# Mutating a minibinder against a Caulobacteraceae HTH iclR-type domain-containing protein

Target sequence: MSVGDQALEPNEKIAAIVTAELLLRIACSMNKEFGADYNGFIVYLTILATGVGRVFRADGFDPSVDPDLVGLVNAQGISRAGVSRTTGIPKETVRRKVEDLIARGLVRESSKDGSLKPNFEAPAPNFTDHIARNTISIRRFAHELRRHAGMEF

Starting binder sequence: MTLKEILKEVQDVRDNLDKYKTLVELLKALLKLIKESEKIPFNSSTKIPRSYFNAEVALAIISFLNSKQ

Predicted complex (target, then binder):
Amino acid sequence: MSVGDQALEPNEKIAAIVTAELLLRIACSMNKEFGADYNGFIVYLTILATGVGRVFRADGFDPSVDPDLVGLVNAQGISRAGVSRTTGIPKETVRRKVEDLIARGLVRESSKDGSLKPNFEAPAPNFTDHIARNTISIRRFAHELRRHAGMEF
Amino acid sequence: MTLKEILKEVQDVRDNLDKYKTLVELLKALLKLIKESEKIPFNSSTKIPRSYFNAEVALAIISFLNSKQ
Repeated sequence: MSVGDQALEPNEKIAAIVTAELLLRIACSMNKEFGADYNGFIVYLTILATGVGRVFRADGFDPSVDPDLVGLVNAQGISRAGVSRTTGIPKETVRRKVEDLIARGLVRESSKDGSLKPNFEAPAPNFTDHIARNTISIRRFAHELRRHAGMEF
Repeated sequence: MTLKEILKEVQDVRDNLDKYKTLVELLKALLKLIKESEKIPFNSSTKIPRSYFNAEVALAIISFLNSKQ
């Protein structure tokens, strides 16, 4: 009804809080690499997810054969404009963050079309630890949504 | 679900964000996939695909919050 549409219901408020907690935990898990530069973190995450995620959708990709290397080397990148559209971060801010990420060796830019890819040959320190912690955070997020916001599968 | 199917599904969620009217609707779709992902062991052959899954979940939420539904 229209009343519910104008104000958040209690389960929606709790879901929003639990969601904010998840995003904070993920951002903080990268704190050694990004510190207080959460725009830099979000830009990096977008480049990671968008570019390499498309490789997993390509026919013929088999993560059991060589999940670390071959598909990632050949992954399509994302443009700075694509990052800006995805994140809502202004283009000039994205440009500055991308310059920093390239200078730090976390991102590579294609000389062919300027597209951006993660640099997995020089990954962030403790990469495995970051994956493990984020996996735990996502599981806790799902548990908290079920327990505190009344969301079940 | 296989790991490949789970990754396809989470990418489809992010590619079709306009079909979700509220955050709760999006989270329900993601919760289904998170539950399926818990069935897959965490080891050296799955850690990179799991990193992609984790990033897709976070990015779907971020992208939804940035969009106007």

All structures here are computed, and every effect on binding comes from a calculated assessment of the interface rather than an experiment.

## Round 1

The binder takes Leu7 to Met, Val24 to Ala and Leu31 to Gln, and the modelled interface deteriorates sharply. Originally, Leu7 in helix 1 rests on target Phe56. In helix 2, Val24 meets target Glu12 and Met151, while Leu31 lies against target Ala142, Leu145 and Met151. A polar amide in that greasy patch could be costly, but the variant cannot be placed reliably and no mutation can be singled out. The starting design remains the running best.

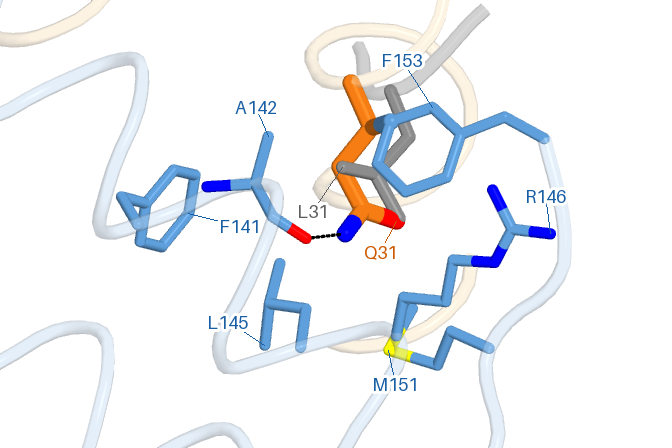
Leu31 to Gln near target Ala142, Leu145 and Met151, with the old side chain gray, the new one orange and target residues blue. In every panel, a dashed line is a polar contact in that particular model; only those that persist from model to model count as bonds in the text.

## Round 2

With Val24 to Ser, Arg50 to Tyr and Glu56 to Asp, the modelled interface improves. Ser24 trades valine's packing for a hydrogen bond to target Glu12. In helix 3, Tyr50 keeps the arginine's contact with target Thr135 and adds a hydrogen bond to target Arg139, plausibly a better partner for a hydroxyl than for another positive charge. Binder position 56 only grazes target Ala49 either way. The credit cannot be divided, and all three mutations enter the running best.

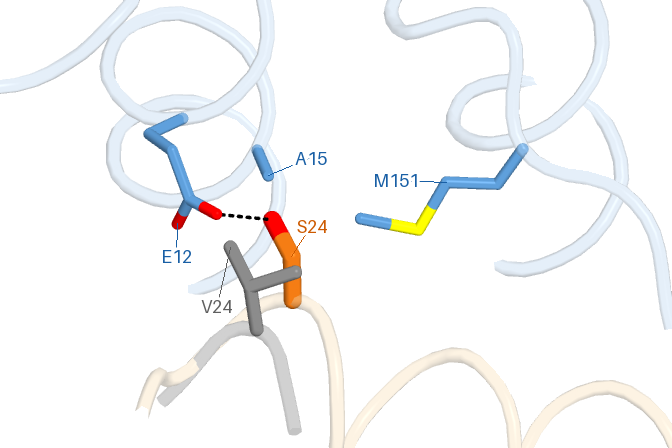
Val24 to Ser, with target Glu12, Ala15 and Met151.

## Round 3

Lys47 to Ile, in binder helix 3, improves the modelled interface. The lysine lay against target Thr128 and hydrogen-bonded to it. Isoleucine gives up the bond but touches both Thr128 and Ile131 of the target. Covering that nonpolar surface seems to be worth more than a polar link from a flexible side chain. Ile47 is carried forward.

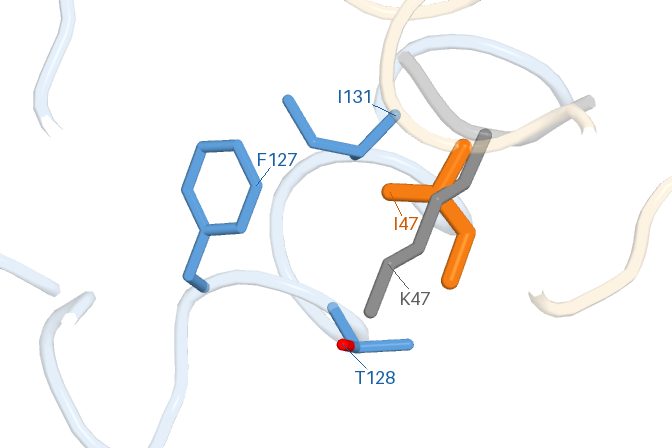
Lys47 to Ile beside target Phe127, Thr128 and Ile131.

## Round 4

Asp15 to Glu, in binder helix 1, leaves the modelled interface essentially unchanged. Either acid forms a salt bridge with target Arg57, whose long side chain can presumably accommodate the extra methylene. The running best keeps Asp15.

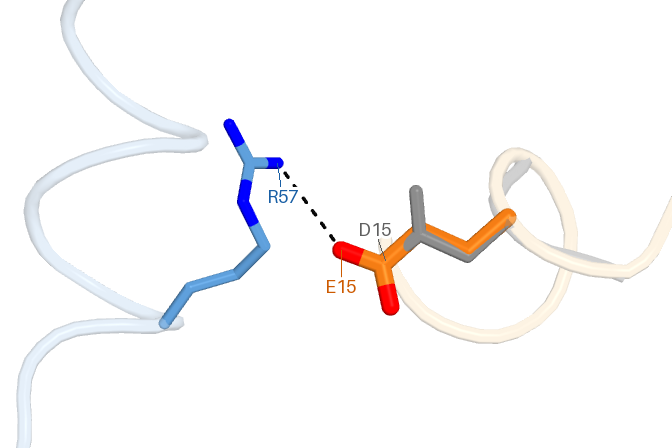
Asp15 to Glu opposite target Arg57.

## Round 5

The binder's Ser51 to Ala mutation brings an improvement in the modelled interface. Serine sat against target Phe120 and Ile131 with no hydrogen bond to the target, and alanine retains the Ile131 contact. No contact is gained, so I suspect the benefit comes from removing a hydroxyl from nonpolar surroundings, perhaps helped by alanine's preference for helices. Ala51 joins the running best.

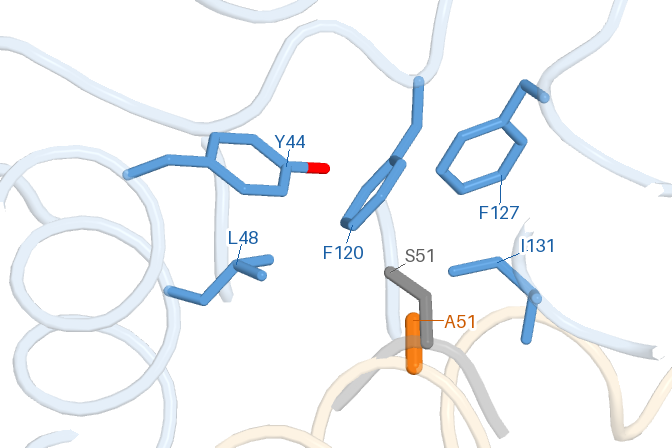
Ser51 to Ala among target Leu48, Phe120, Phe127 and Ile131.

## Round 6

When the binder takes Tyr50 to Asn, the modelled interface deteriorates. Tyrosine covers target Thr135 and hydrogen-bonds to target Arg139, whereas asparagine merely brushes target Ile131 and Thr135. The backbone of binder Ser37 picks up a bond to that arginine, evidently without making up the loss. Polarity alone seems insufficient here without the ring's reach and surface. Tyr50 stays.

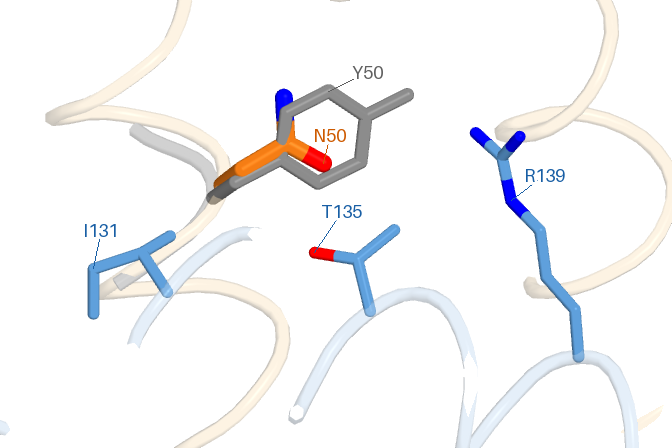
Tyr50 to Asn, with target Ile131, Thr135 and Arg139.

## Round 7

Asn54 to Trp, in binder helix 3, causes a large deterioration of the modelled interface. Asparagine hydrogen-bonds to target Thr135 and the backbone of target Ile131 while nestling against target Asn134 and Ile138. Tryptophan reaches target Ile26, Tyr44 and Leu45 but forfeits those bonds, and binder Leu59 loses its hold on target Leu45. The indole probably both crowds the site and leaves polar groups unpaired. The running best retains Asn54.

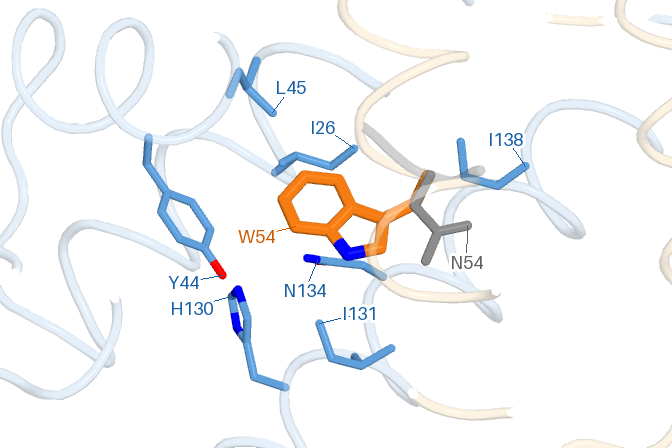
Asn54 to Trp amid target Ile26, Tyr44, Leu45, Ile131 and Asn134.

## Round 8

Next is Ile48 to His in the binder, and the modelled interface deteriorates. Isoleucine fits against target Val70 and Phe120; histidine leaves them for target Phe127. A polar ring is likely a poorer match for this hydrophobic patch. Elsewhere, binder Lys35 ends up near the like-charged target Arg146, which may add to the cost. Ile48 is kept.

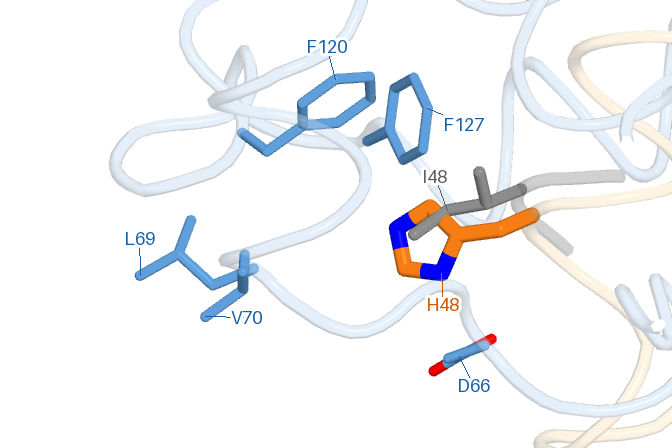
Ile48 to His near target Val70, Phe120 and Phe127.

## Round 9

Arg14 to Leu, in binder helix 1, makes no real difference to the modelled interface. Arginine only skims target Ala49, and leucine makes no consistent contact, so there is apparently little to gain or lose. The running best stands.

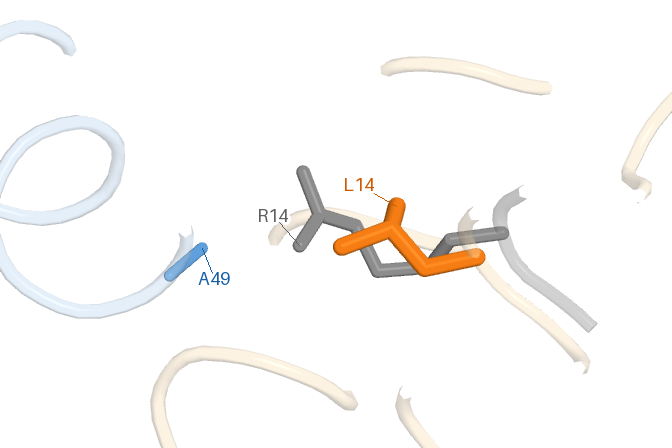
Arg14 to Leu alongside target Ala49.

## Round 10

Combining Leu27 to Gly, Ser37 to Gly, Phe42 to Val and Ala55 to His, the binder sees its modelled interface deteriorate severely. In the running best, Leu27 contacts target Leu145 and Met151, and Ser37 just reaches target Arg139. The loop residue Phe42 covers target Ile131, Ala132 and Thr135, while Ala55 abuts target Leu48.

The variant has no dependable placement. Lost packing, glycines loosening helix 2 and crowding by histidine are all possible causes. None of the mutations is kept.

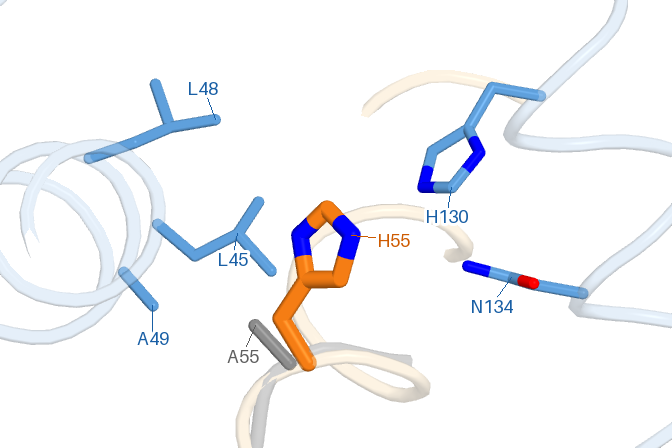
Ala55 to His, with target Leu45, Leu48 and Ala49.

## Round 11

The binder receives Ser37 to Arg, Ala51 to Leu and Leu59 to Lys, and the modelled interface deteriorates drastically. With no trustworthy complex, we have only the old contacts to reason from. Arg37 would bring positive charge near target Arg139, Leu51 would add bulk against target Ile131, and Lys59 would put a charge where leucine meets target Leu45. Any of these could hurt, and the running best is unaltered.

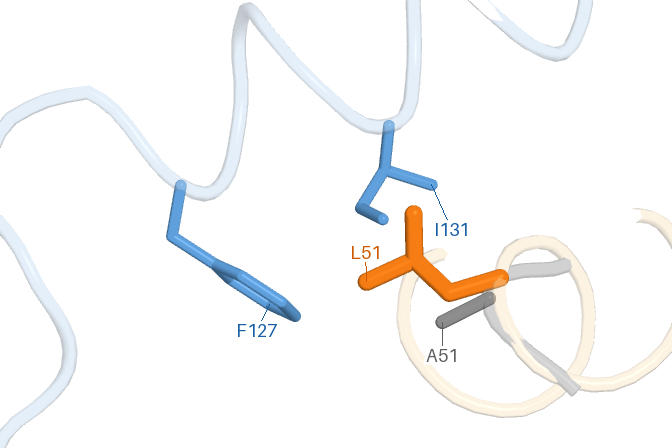
Ala51 to Leu beside target Phe127 and Ile131, with the variant superimposed on the earlier design's pose.

## Round 12

Leu59 to Ile, in binder helix 3, yields a deterioration in the modelled interface. Leucine contacts target Leu45; isoleucine keeps that and adds target Thr46 and Ala49, the latter now also met by binder Arg14 and Ala55. These gains do not explain the result, though branching close to the backbone may suit this helical position less well. Leu59 remains.

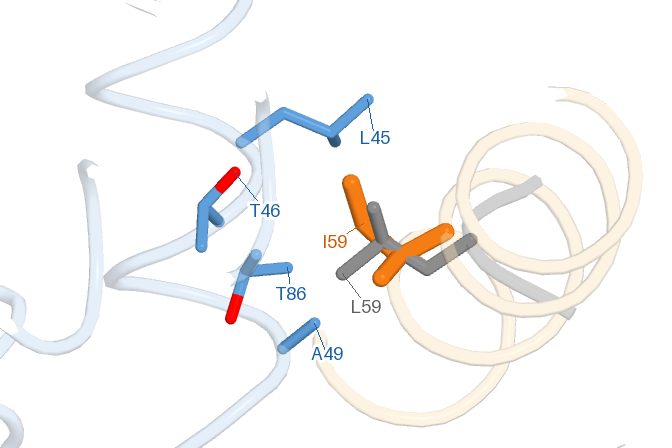
Leu59 to Ile against target Leu45, Thr46 and Ala49.

## Round 13

Ala51 to Leu is now made alone in the binder, and the modelled interface deteriorates sharply. Leucine keeps alanine's contact with target Ile131 and adds target Leu48, but binder Ile48 comes away from target Phe120. Together with the serine result, this suggests a nonpolar site with very little room. The mutation could by itself account for much of round 11. Ala51 stays.

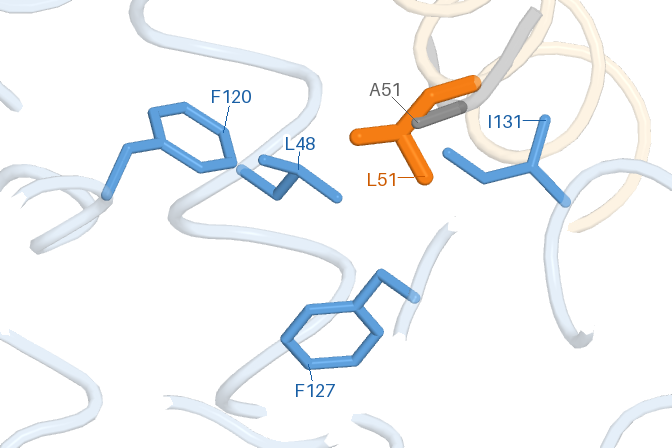
Ala51 to Leu among target Leu48, Phe120, Phe127 and Ile131.

## Round 14

With Asp15 to Glu, Phe42 to Leu, Ala58 to Ile and Asn66 to Glu in the binder, the modelled interface improves. Ala58 hardly reached target Leu23 and Leu45, whereas Ile58 fits against both, along with target Leu22 and Ile138. Glu15 preserves the salt bridge to target Arg57, and Leu42 holds target Ala132 and Thr135 while releasing Ile131. Glu66 grazes target Tyr38, where asparagine had no stable contact.

Filling the hydrophobic hollow at binder position 58 is an attractive explanation, but that mutation is not tested alone. All four pass into the running best.

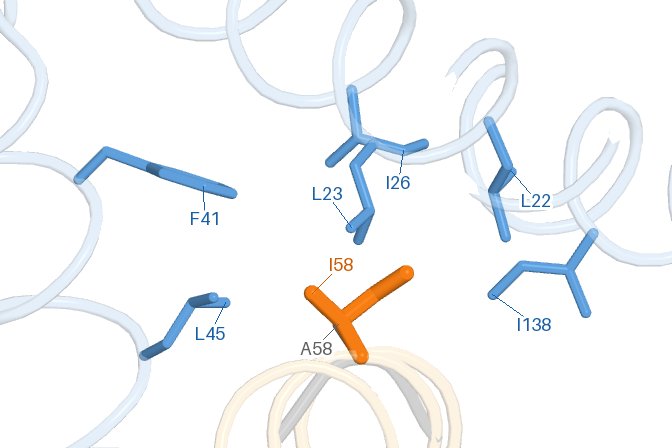
Ala58 to Ile, with target Leu22, Leu23, Leu45 and Ile138.

## Round 15

Lys8 to Met, Leu23 to Phe, Leu27 to Phe and Ile58 to Arg go into the binder together, and the modelled interface deteriorates greatly. Met8 gains contact with target Phe56 and Arg57, and Phe27 adds target Thr19 to leucine's partners. However, Phe23 loses target Ala16, and binder Ser24 no longer bonds to target Glu12. Arg58 abandons isoleucine's hydrophobic partners to touch target Ile26 and hydrogen-bond to target Asn134. Putting a charge at that nonpolar site looks costly, though the aromatics may share the blame. The set is discarded.

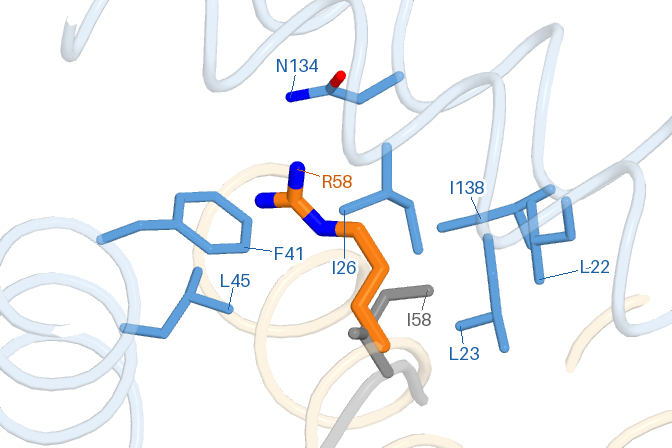
Ile58 to Arg near target Leu22, Leu23, Ile26, Leu45 and Asn134.

## Round 16

The binder takes Leu27 to Tyr, Ile47 to Trp and Ile61 to Phe, with a steep deterioration of the modelled interface. Tyr27 hydrogen-bonds to target Thr19 but loses target Phe141. Trp47 spreads onto target Phe120, Pro123 and Phe127 while leaving Ala132, and Phe61 exchanges target Phe141 for Thr19. Meanwhile, binder Ile58 lifts off target Leu22 and Leu23. The larger rings may collectively prevent close seating, and none is carried forward.

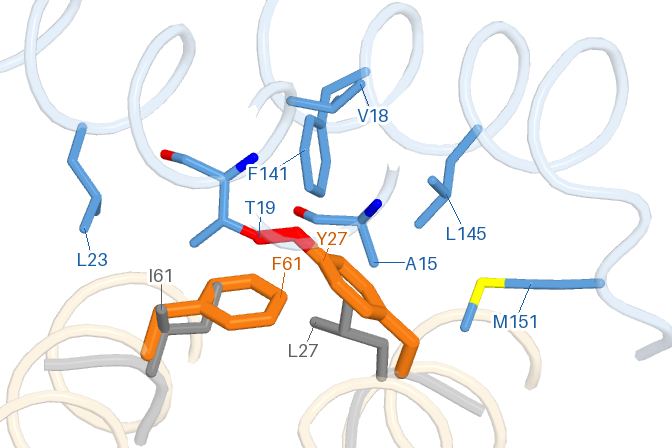
Leu27 to Tyr and Ile61 to Phe around target Thr19, Leu23, Phe141 and Leu145.

## The overall best design

The round 14 design is the overall best, with a confidently modelled interface far better than the starting one. It carries Asp15 to Glu, Val24 to Ser, Phe42 to Leu, Lys47 to Ile, Arg50 to Tyr, Ser51 to Ala, Glu56 to Asp, Ala58 to Ile and Asn66 to Glu.

Final binder sequence: MTLKEILKEVQDVRENLDKYKTLSELLKALLKLIKESEKIPLNSSTIIPYAYFNADVILAIISFLESKQ

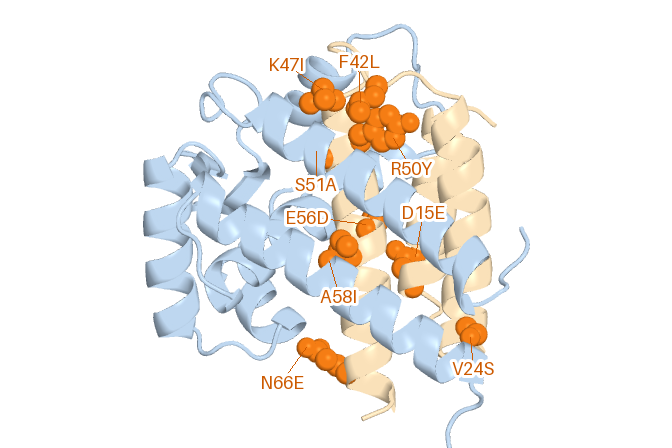
The whole final complex, with the target pale blue, the binder pale orange and side chains that differ from the start as orange spheres.

## What this target wants from a binder

The predictions favor closely fitted aliphatic side chains along binder helix 3: Ile47 against target Thr128 and Ile131, Ile48 against target Phe120, and Leu59 against target Leu45. Binder position 51 does best with a small, nonpolar alanine. Ile58 fills the hollow lined by target Leu22, Leu23, Leu45 and Ile138, though its support comes from combined mutations. In helix 2, binder Leu27, Leu31 and Ile34 cover the hydrophobic surface spanning target Ile138, Phe141, Leu145 and Met151, but none is tested individually.

Polar groups are favored where they reach a partner. Binder Asn54 bonds to target Thr135 and the Ile131 backbone, and binder Tyr50 to target Arg139. Either acid at binder position 15 pairs with target Arg57, and binder Ser24 bonds to target Glu12, although its separate contribution is unknown.

The predictions argue against bulk at binder positions 51 and 54, a short amide at 50, histidine at 48 and isoleucine at 59. More tentatively, they disfavor charges at hydrophobic sites and several aromatic enlargements at once. Extra contacts are a poor guide with this target, especially when they displace existing packing or hydrogen bonds.